# Designing a minibinder for a bacterial glycosyltransferase 2-like domain

The target is a bacterial glycosyltransferase 2-like domain-containing protein.

Target sequence: MTPISGLVITLNEAHNIVDCLSSMKRVCDDIVVVDSGSIDGTVELARGQGAQVIVQKPFLGDGPQRSLGLPYCRHSWVLNLDADERLEDDFVEYVKQTDLDSLGVDLVETRRRNFLGDRFTPYAGQYPDYVKRLFHKERADFKPVVAHSHVETDSSRKVPVHITHFSYRDYPDLIAKSRYSGWLARDLAESGKSLHVWQPILHGSWAFFRHYVIQAGFLAGLDGLTISLCKGLSSYLKYAHAIELRRIRKKEKA

Starting binder sequence: MKYKLFYDKDGNLYLRTPDGKVFQLFKNPKSPETREYYAQFFDKDGNSDEKKTEEYYRKLYGR

Structure prediction before any mutation:
């Protein structure tokens, strides 16, 4: 078994962190938690689980926060989890049976099971969901974005072992977390591409069709329909907001 | 001691910690949002600004 360090970033994850760290201890020798200023007991709970906690204010972004934790990791192979994630038994068995250094890769991508409440669906684009969680810290690095950072490397391997992810508690939570990123709309508005008022509905309708029909969201009942509608709305809003941003910028120049 | 945020000539973004360690946060960040975000926590010279950071956290928690 190759020695592994754990890495988690946190902000007000007291309800999640004990279970997250408990699952990581099955494979990690040491765990580093980078906390962005929690006020709900997250730091105390993480320390109680034996993790080294670094409180870093301000929040520098998912990638930068994780990167600040890497020097504190004792081992070259790092397992990065979100606080709302848990290792499944097949992941643990894979790591125990595998010499990671012999794989010839810098990154092992694993599957994530995304839960809506206590319900899982493989439809509507929810599965497989490969995530970049296990990497060699001297050969790979986090992508420099404020949201949704991921590890960059020239070599990786996909392994069909699983991480449980408690993505959404219920439909209101799904809707709140399905918001498009304002920076994607800003990037599109500044891209020089032609934007037309029908593009929001075209892209939104296509995203819905892809998730609900092509990715068989209709087989997941109300969950599949609701997920697909959220994907459509997110795509619609990206384009609509990009058009709005160009109108605002034109008005400011005047 | 304060954190120091700075760019090099190639556009790479660095953070120097109070104990003198230097971390590359971004390799040539292209997003203007990245620059605008960090302006909330650092002054024009790249030094961390605790008043700005506390204001951000006050707004984040609605207080």
């Amino acid at each position: 078994m190759t020695p592994i360090s754990g890495l988690v970033i946190t902000l007000n994850e007291a309800h999640n962190i004990v279970d997250c760290l408990s699952s990581m201890k099955r494979v990690c020798d040491d765990i580093v938690v980078v906390d962005s200023g929690s006020i709900d007991g997250t730091v105390e709970l993480a320390r109680g689980q034996g993790a080294q906690v670094i409180v870093q204010k301000p929040f520098l972004g998912d990638g930068p926060q994780r990167s600040l934790g890497l020097p504190y990791c004792r081992h070259s192979w790092v397992l990065n989890l979100d606080a709302d994630e848990r290792l499944e038994d097949d992941f643990v068995e894979y790591v125990k049976q595998t010499d990671l250094d012999s794989l010839g890769v810098d990154l092992v991508e694993t599957r994530r099971r995304n839960f809506l409440g206590d319900r899982f669906t493989p439809y509507a684009g929810q599965y497989p969901d490969y995530v970049k969680r296990l990497f060699h810290k001297e050969r790979a690095d986090f992508k420099p974005v404020v949201a949704h950072s991921h590890v960059e490397t020239d070599s990786s391997r996909k392994v069909p072992v699983h991480i449980t992810h408690f993505s959404y508690r219920d439909y209101p939570d799904l809707i709140a977390k399905s918001r498009y990123s304002g920076w994607l709309a800003r990037d599109l508005a500044e891209s020089g591409k032609s934007l037309h008022v029908w593009q929001p509905i075209l892209h939104g309708s296509w995203a819905f069709f892809r998730h609900y029909v092509i990715q068989a969201g209709f087989l997941a009942g109300l969950d599949g329909l609701t997920i697909s509608l959220c994907k459509g709305l997110s795509s619609y809003l990206k384009y609509a907001h990009a058009i709005e941003l160009r109108r605002i910028r034109k008005k400011e120049k005047a | 001691m304060k954190y120091k945020l700075f760019y090099d000539k190639d556009g790479n973004l660095y953070l120097r910690t109070p104990d003198g360690k230097v971390f590359q946060l971004f390799k040539n960040p292209k997003s203007p949002e990245t620059r605008e975000y960090y302006a909330q926590f650092f002054d024009k010279d790249g030094n961390s600004d605790e008043k700005k950071t506390e204001e951000y956290y006050r707004k984040l928690y609605g207080r």

All structures and binding effects here are computed rather than measured, so any of them may be mistaken.

## The binder's helices and the target's loops

Round 1 mutates the starting binder, our template, with Y61->M, and the variant underperforms in silico. In the template, Y61 on the second helix hydrogen-bonds to the backbone of target G37 and rests against target I39. With methionine, the complex can no longer be modelled reliably. Methionine is hydrophobic but has neither a flat ring nor a hydroxyl, and either loss could matter.

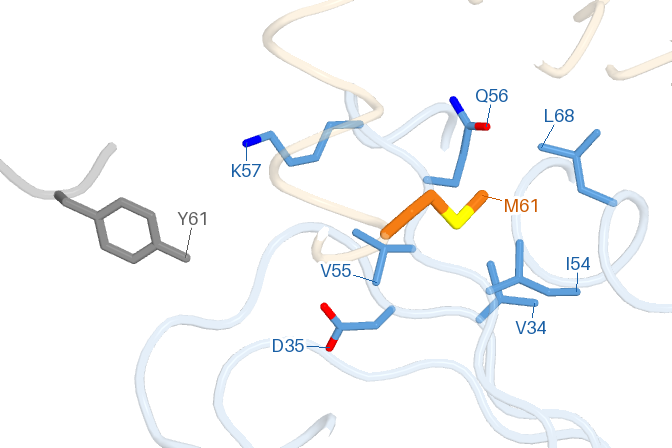
Binder Y61->M, overlaid on the template's pose near target V34, D35 and Q56, with the old side chain gray, the new one orange and target residues blue. In every panel, a dashed line is a polar contact in that particular model; only those that persist from model to model count as bonds in the text.

Round 2 pairs Y37->F with Y57->F, and this too underperforms the template in silico. Binder Y37, on the first helix, hydrogen-bonds to the backbone of target F59. Binder Y57, on the second, bonds to the backbones of target S36 and F59 and lies against K57 and P58. The variant has no dependable placement. Since both rings remain, the missing hydroxyls are the likely cause, though we cannot say which matters more.

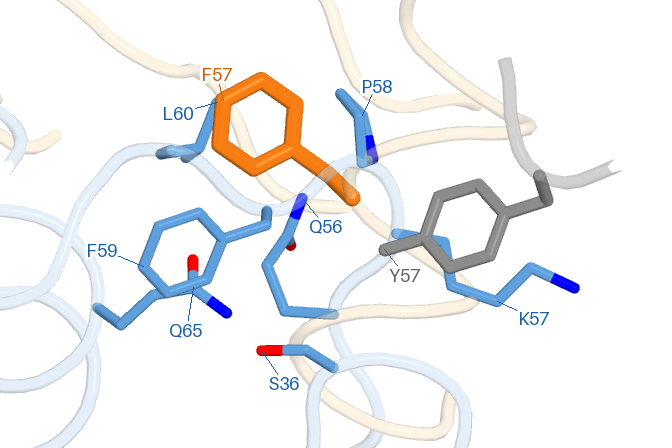
Binder Y57->F, overlaid on the template's pose near target S36, K57, P58 and F59.

## The binder's sheet and nearby loops

Round 3 tries D19->S, which outperforms the starting design in silico and becomes the template. Neither residue makes a lasting contact with the target from this binder loop, so contacts do not explain the gain. Removing a charge or altering the loop's preferred shape might contribute.

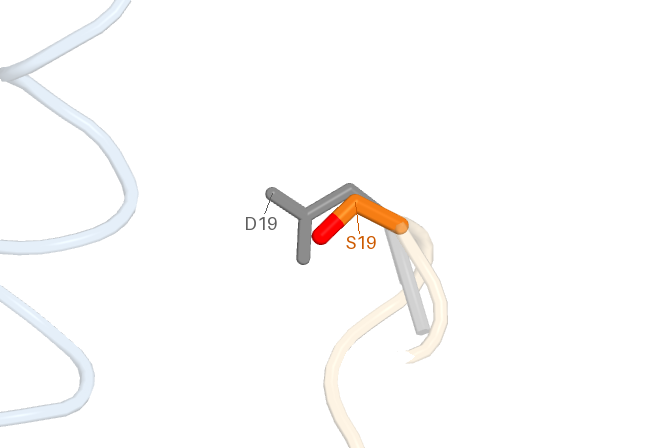
Binder D19->S, with the old binder overlaid on the new pose and no target residue near enough to draw.

With Q24->L in round 4, the binder underperforms in silico. Q24, on the third strand, only grazes target V145 and H148, and leucine likewise just brushes P144 and V145. Meanwhile, binder L25 loses its contact with target P64, and binder Y38 loses its hydrogen bond to the backbone of target L60. On this template, the added hydrophobic surface seems to gain little while unsettling other contacts.

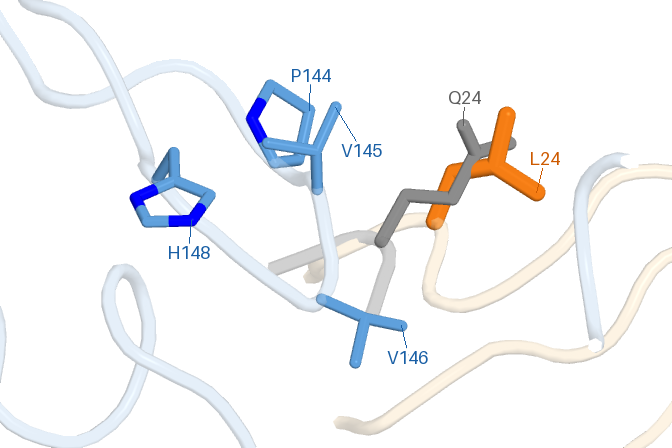
Binder Q24->L beside target P144, V145, V146 and H148.

Round 5 tests D10->K and comes out about level with the template in silico, so the mutation is not kept. This binder loop position has no consistent target contact with either charge, which fits the lack of effect here.

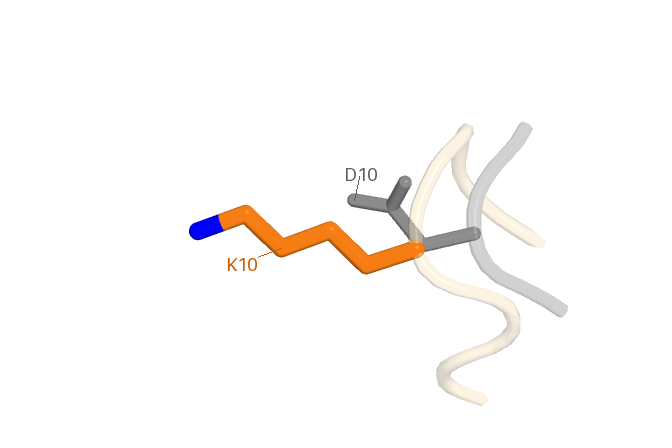
Binder D10->K, with no target residue near enough to draw.

In round 6, F23->S underperforms by a wide margin in silico. From the binder's third strand, F23 covers G63, P64 and S67 on a target helix. Glycine and proline offer a compact surface that an aromatic ring can lie against. Serine is small and polar, so it probably leaves that surface uncovered, and the prediction finds no convincing binding position.

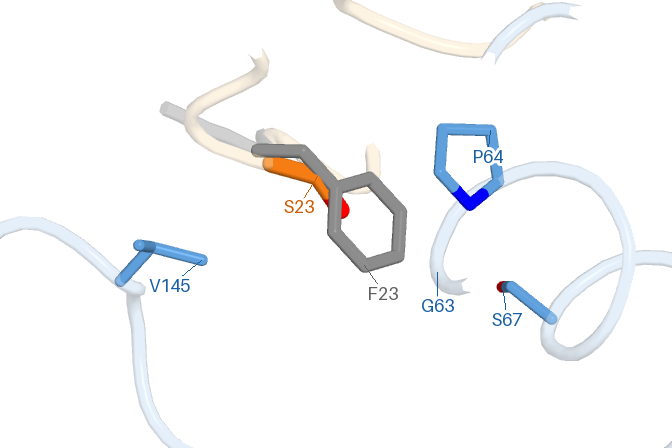
Binder F23->S, overlaid on the template's pose near target G63, P64, S67 and V145.

Round 7 combines S19->N with Q24->L, and the pair underperforms in silico. Binder N19 comes just within reach of target S67 and P71, where serine had no regular contact. Binder L24 trades glutamine's faint contacts with target V145 and H148 for an equally faint one with V146. Q24->L alone already does worse on this template, so we cannot blame the asparagine.

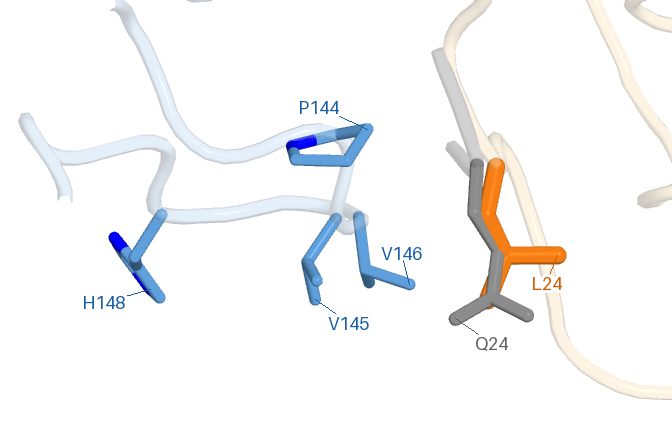
Binder Q24->L near target P144, V145, V146 and H148.

## The helical face and its flanking positions

Round 8 introduces Y61->F, a mutation that underperforms in silico. In the current template, binder Y61 hydrogen-bonds to target N12 and touches I39. Phenylalanine keeps the I39 contact but cannot make the bond. Elsewhere, binder Y57 gains contact with target S36, while binder K21 loses a salt bridge to target D141. Together with round 1, this suggests that the ring helps seat the binder and the hydroxyl adds something further.

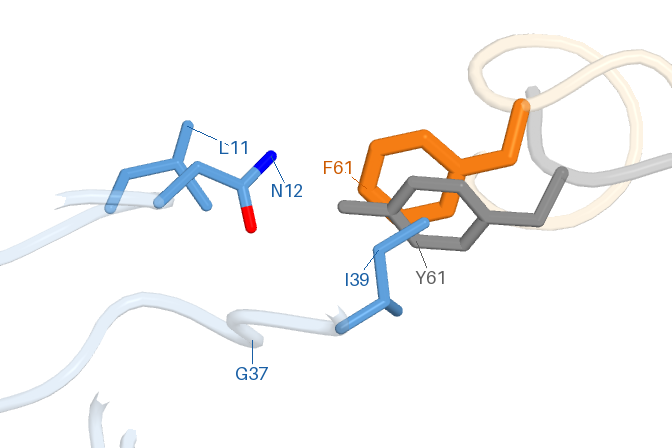
Binder Y61->F among target L11, N12, G37 and I39.

Q24->L and L60->K make up round 9, and the variant underperforms heavily in silico. In the template, binder Q24 skims target V145 and H148, and binder L60, on the second helix, has no persistent target contact. The variant cannot be placed with confidence. The drop exceeds that of Q24->L alone, so lysine may disturb the binder's own packing, although it is never tested separately.

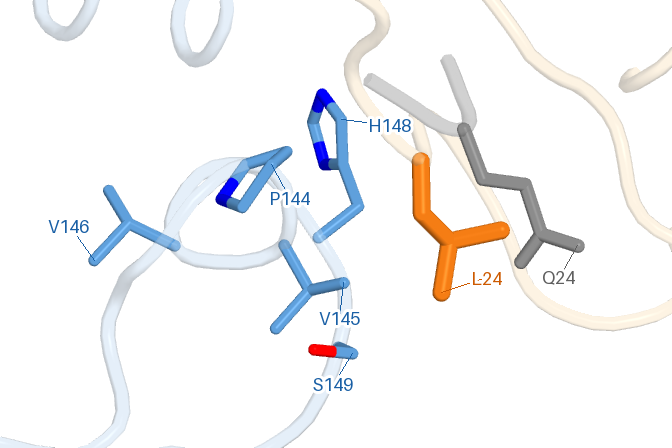
Binder Q24->L next to target P144, V145, V146, H148 and S149.

For round 10 the mutation is Y37->S, and it greatly underperforms the template in silico. Binder Y37 hydrogen-bonds to the backbone of target F59, whereas the serine variant yields no trustworthy complex. Serine also has a hydroxyl, but on a far shorter side chain. The position probably needs tyrosine's reach and bulk to deliver that group to the target loop.

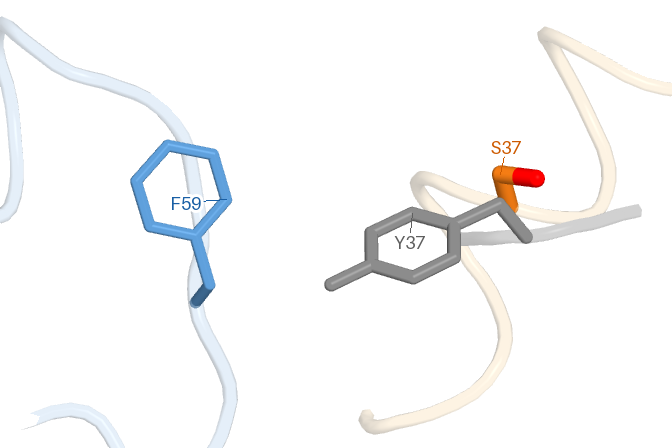
Binder Y37->S, overlaid on the template's pose near target F59.

Round 11 applies K30->F and Y38->R together, and the result underperforms severely in silico. Binder K30, in a loop, forms salt bridges with target D187 and E190. Binder Y38, on the first helix, leans on target L60 and hydrogen-bonds to its backbone. The variant has no reliable docking arrangement. Phenylalanine cannot pair with acids, and arginine brings charge to a hydrophobic contact, so either mutation could be responsible.

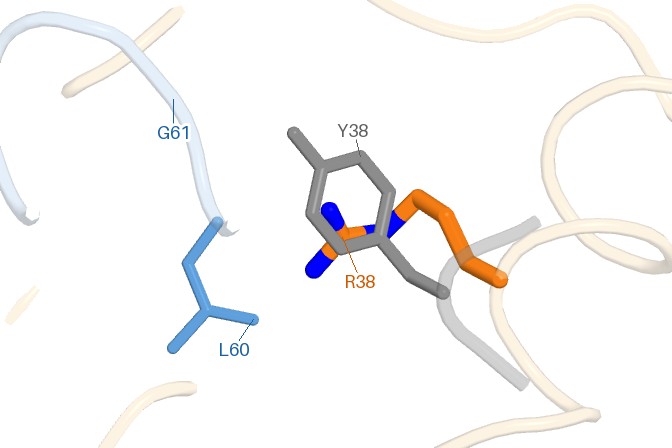
Binder Y38->R, overlaid on the template's pose near target L60 and G61.

## The sheet and the surface around target P64

In round 12, Y3->Q joins Q24->L, and the combination outperforms the template in silico, so both are carried forward. In a binder loop, Y3 lies against target Q56 and L60, while its replacement hydrogen-bonds to Q56. Binder residue 24 moves from glancing contacts with target V145 and H148 to a light touch on P64.

The whole binder also repositions. Its F23 reaches target L68, and its S31 meets target E190 with a backbone hydrogen bond. In exchange, binder L15 leaves target L60 and P64, and the bridge from binder K21 to target D141 breaks. Since Q24->L alone does worse, Y3->Q appears important, but it may act either independently or by letting the leucine fit.

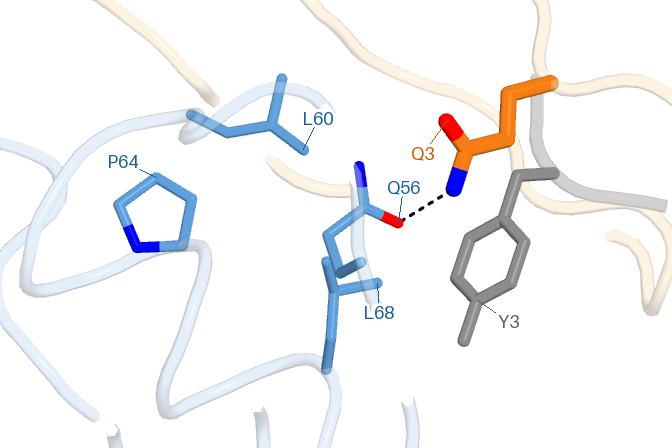
Binder Y3->Q near target Q56, L60, P64 and L68.

Round 13 makes F23->Y and L25->F, which together underperform sharply in silico. On the binder's third strand, F23 sits against target S67 and L68, and L25 against target L60 and P64. With both enlarged, no well-defined complex emerges. Crowding is a plausible cause, as is burying a hydroxyl without a partner, but the two mutations cannot be separated.

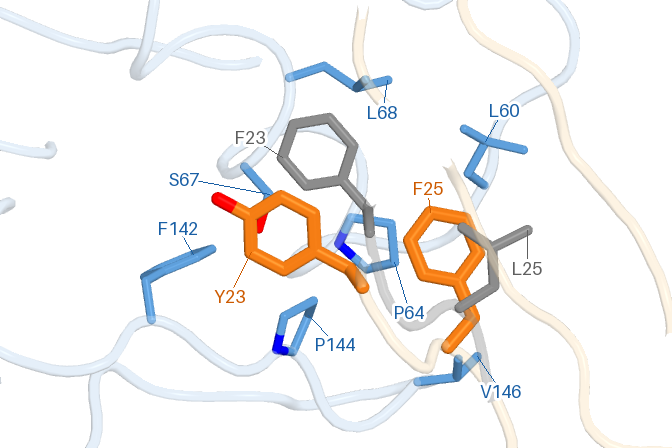
Binder F23->Y and L25->F near target L60, P64, S67, L68 and P144.

Round 14 brings F26->D. In silico it outperforms the template and replaces it. Binder F26, on the third strand, touches target E190, while aspartate keeps no regular target contact. The binder moves again: its Q3 and L15 gain contact with target L60, and L15 returns to P64. Binder Q3 gives up its bond to target Q56, F23 leaves target L68, and L25 leaves target P64. A hydrophobic ring is a poor partner for glutamate, and removing it may let the sheet settle more favorably.

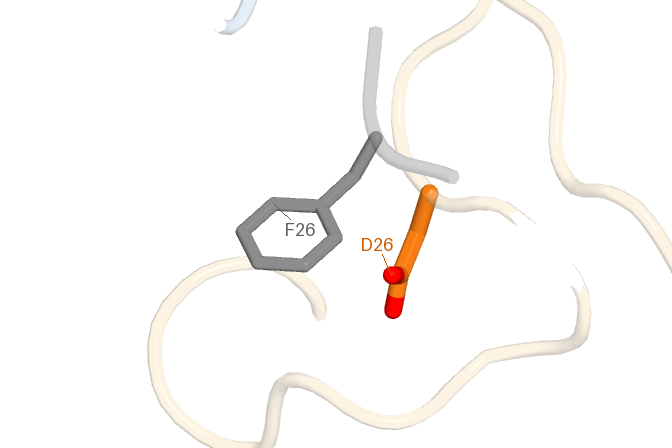
Binder F26->D, with the old binder overlaid on the new pose and no target residue near enough to draw.

## Binder positions away from the contact surface

The mutation in round 15 is K51->E, and it underperforms badly in silico. Neither residue holds a contact with the target from this spot on the second helix, yet the binder changes position. Its L15 and T17 come off target P64, and its Q3 leaves target L60 to bond with Q56. Local contacts cannot explain this, though a new acid near binder E54 and E55 might strain the helix.

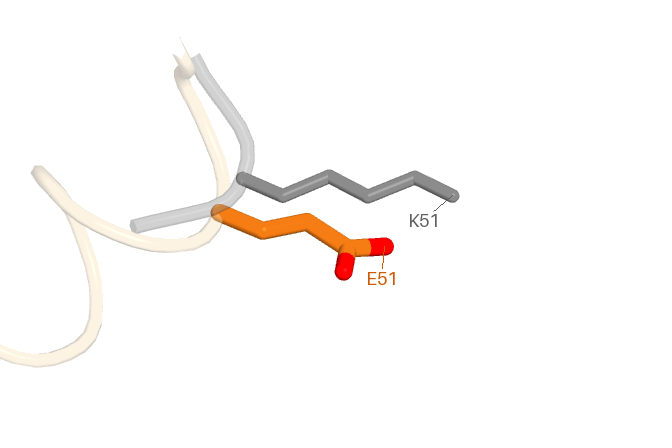
Binder K51->E, with no target residue near enough to draw.

Round 16 applies D10->K to the current template, and the variant underperforms markedly in silico. Binder position 10 still has no stable target contact, but the binder moves much as in round 15. Its L15 and T17 lose target P64, and Q3 switches from target L60 to Q56. New contacts from binder F23 to target L68 and binder L25 to target L60 apparently do not compensate. The reason for the movement is unclear, but comparison with round 5 shows that a neutral result need not carry over to another template.

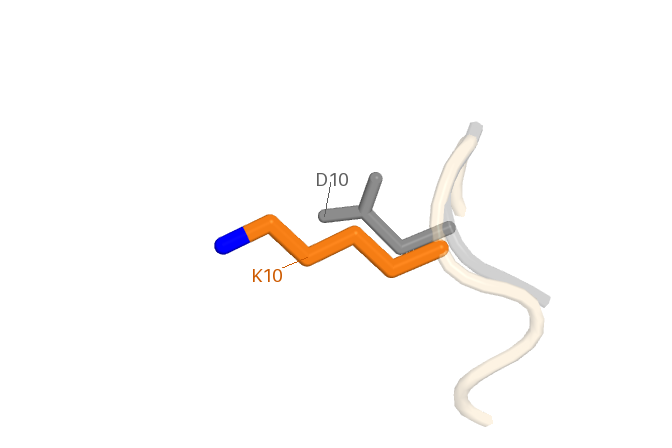
Binder D10->K, with the old binder overlaid on the new pose and no target residue near enough to draw.

## What the target asks of a binder

The best design overall comes from round 14 and carries Y3->Q, D19->S, Q24->L and F26->D. It far outperforms the starting binder in silico, and its interface is predicted with confidence.

Final binder sequence: MKQKLFYDKDGNLYLRTPSGKVFLLDKNPKSPETREYYAQFFDKDGNSDEKKTEEYYRKLYGR

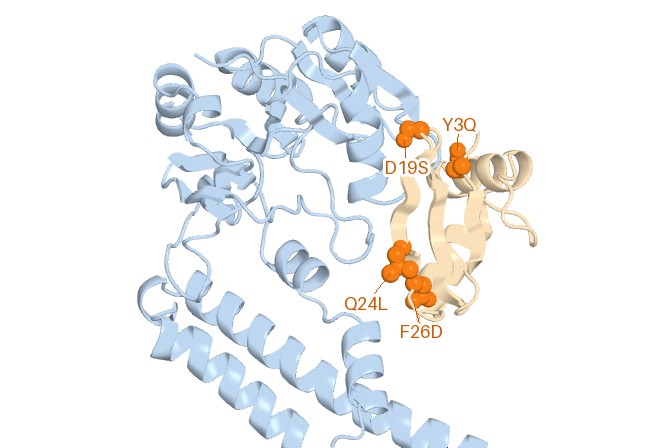
The whole final complex, with the target pale blue, the binder pale orange and the side chains that differ from the start as orange spheres.

The predictions favor tyrosines at binder positions 37, 38, 57 and 61, where they hydrogen-bond to the target's loop backbone at F59, L60, S36 and G37, respectively. Y61 also bonds to target N12 and covers I39. The evidence is most direct for Y37 and Y61, which are mutated singly. Binder F41, T53 and Y57 complete this face around target P58.

On the sheet, the predictions favor phenylalanine at binder position 23, over target G63, P64, S67 and P144, with binder L15 and T17 also covering P64. Binder L24 pairs its backbone with target P144 and V146 and touches V145, but it helps only in the company of Q3, which ends up bonded to the backbone of target K57. At the rim, binder K21 supplies a positive charge for target D141, while S19 and D26 are favored without lasting target contacts.

The computed results argue against shrinking binder F23 or Y37, stripping hydroxyls from the interface tyrosines, and enlarging positions 23 and 25 together. On the final template they also disfavor reversing the charge of binder D10 or K51, even though both lie away from the target.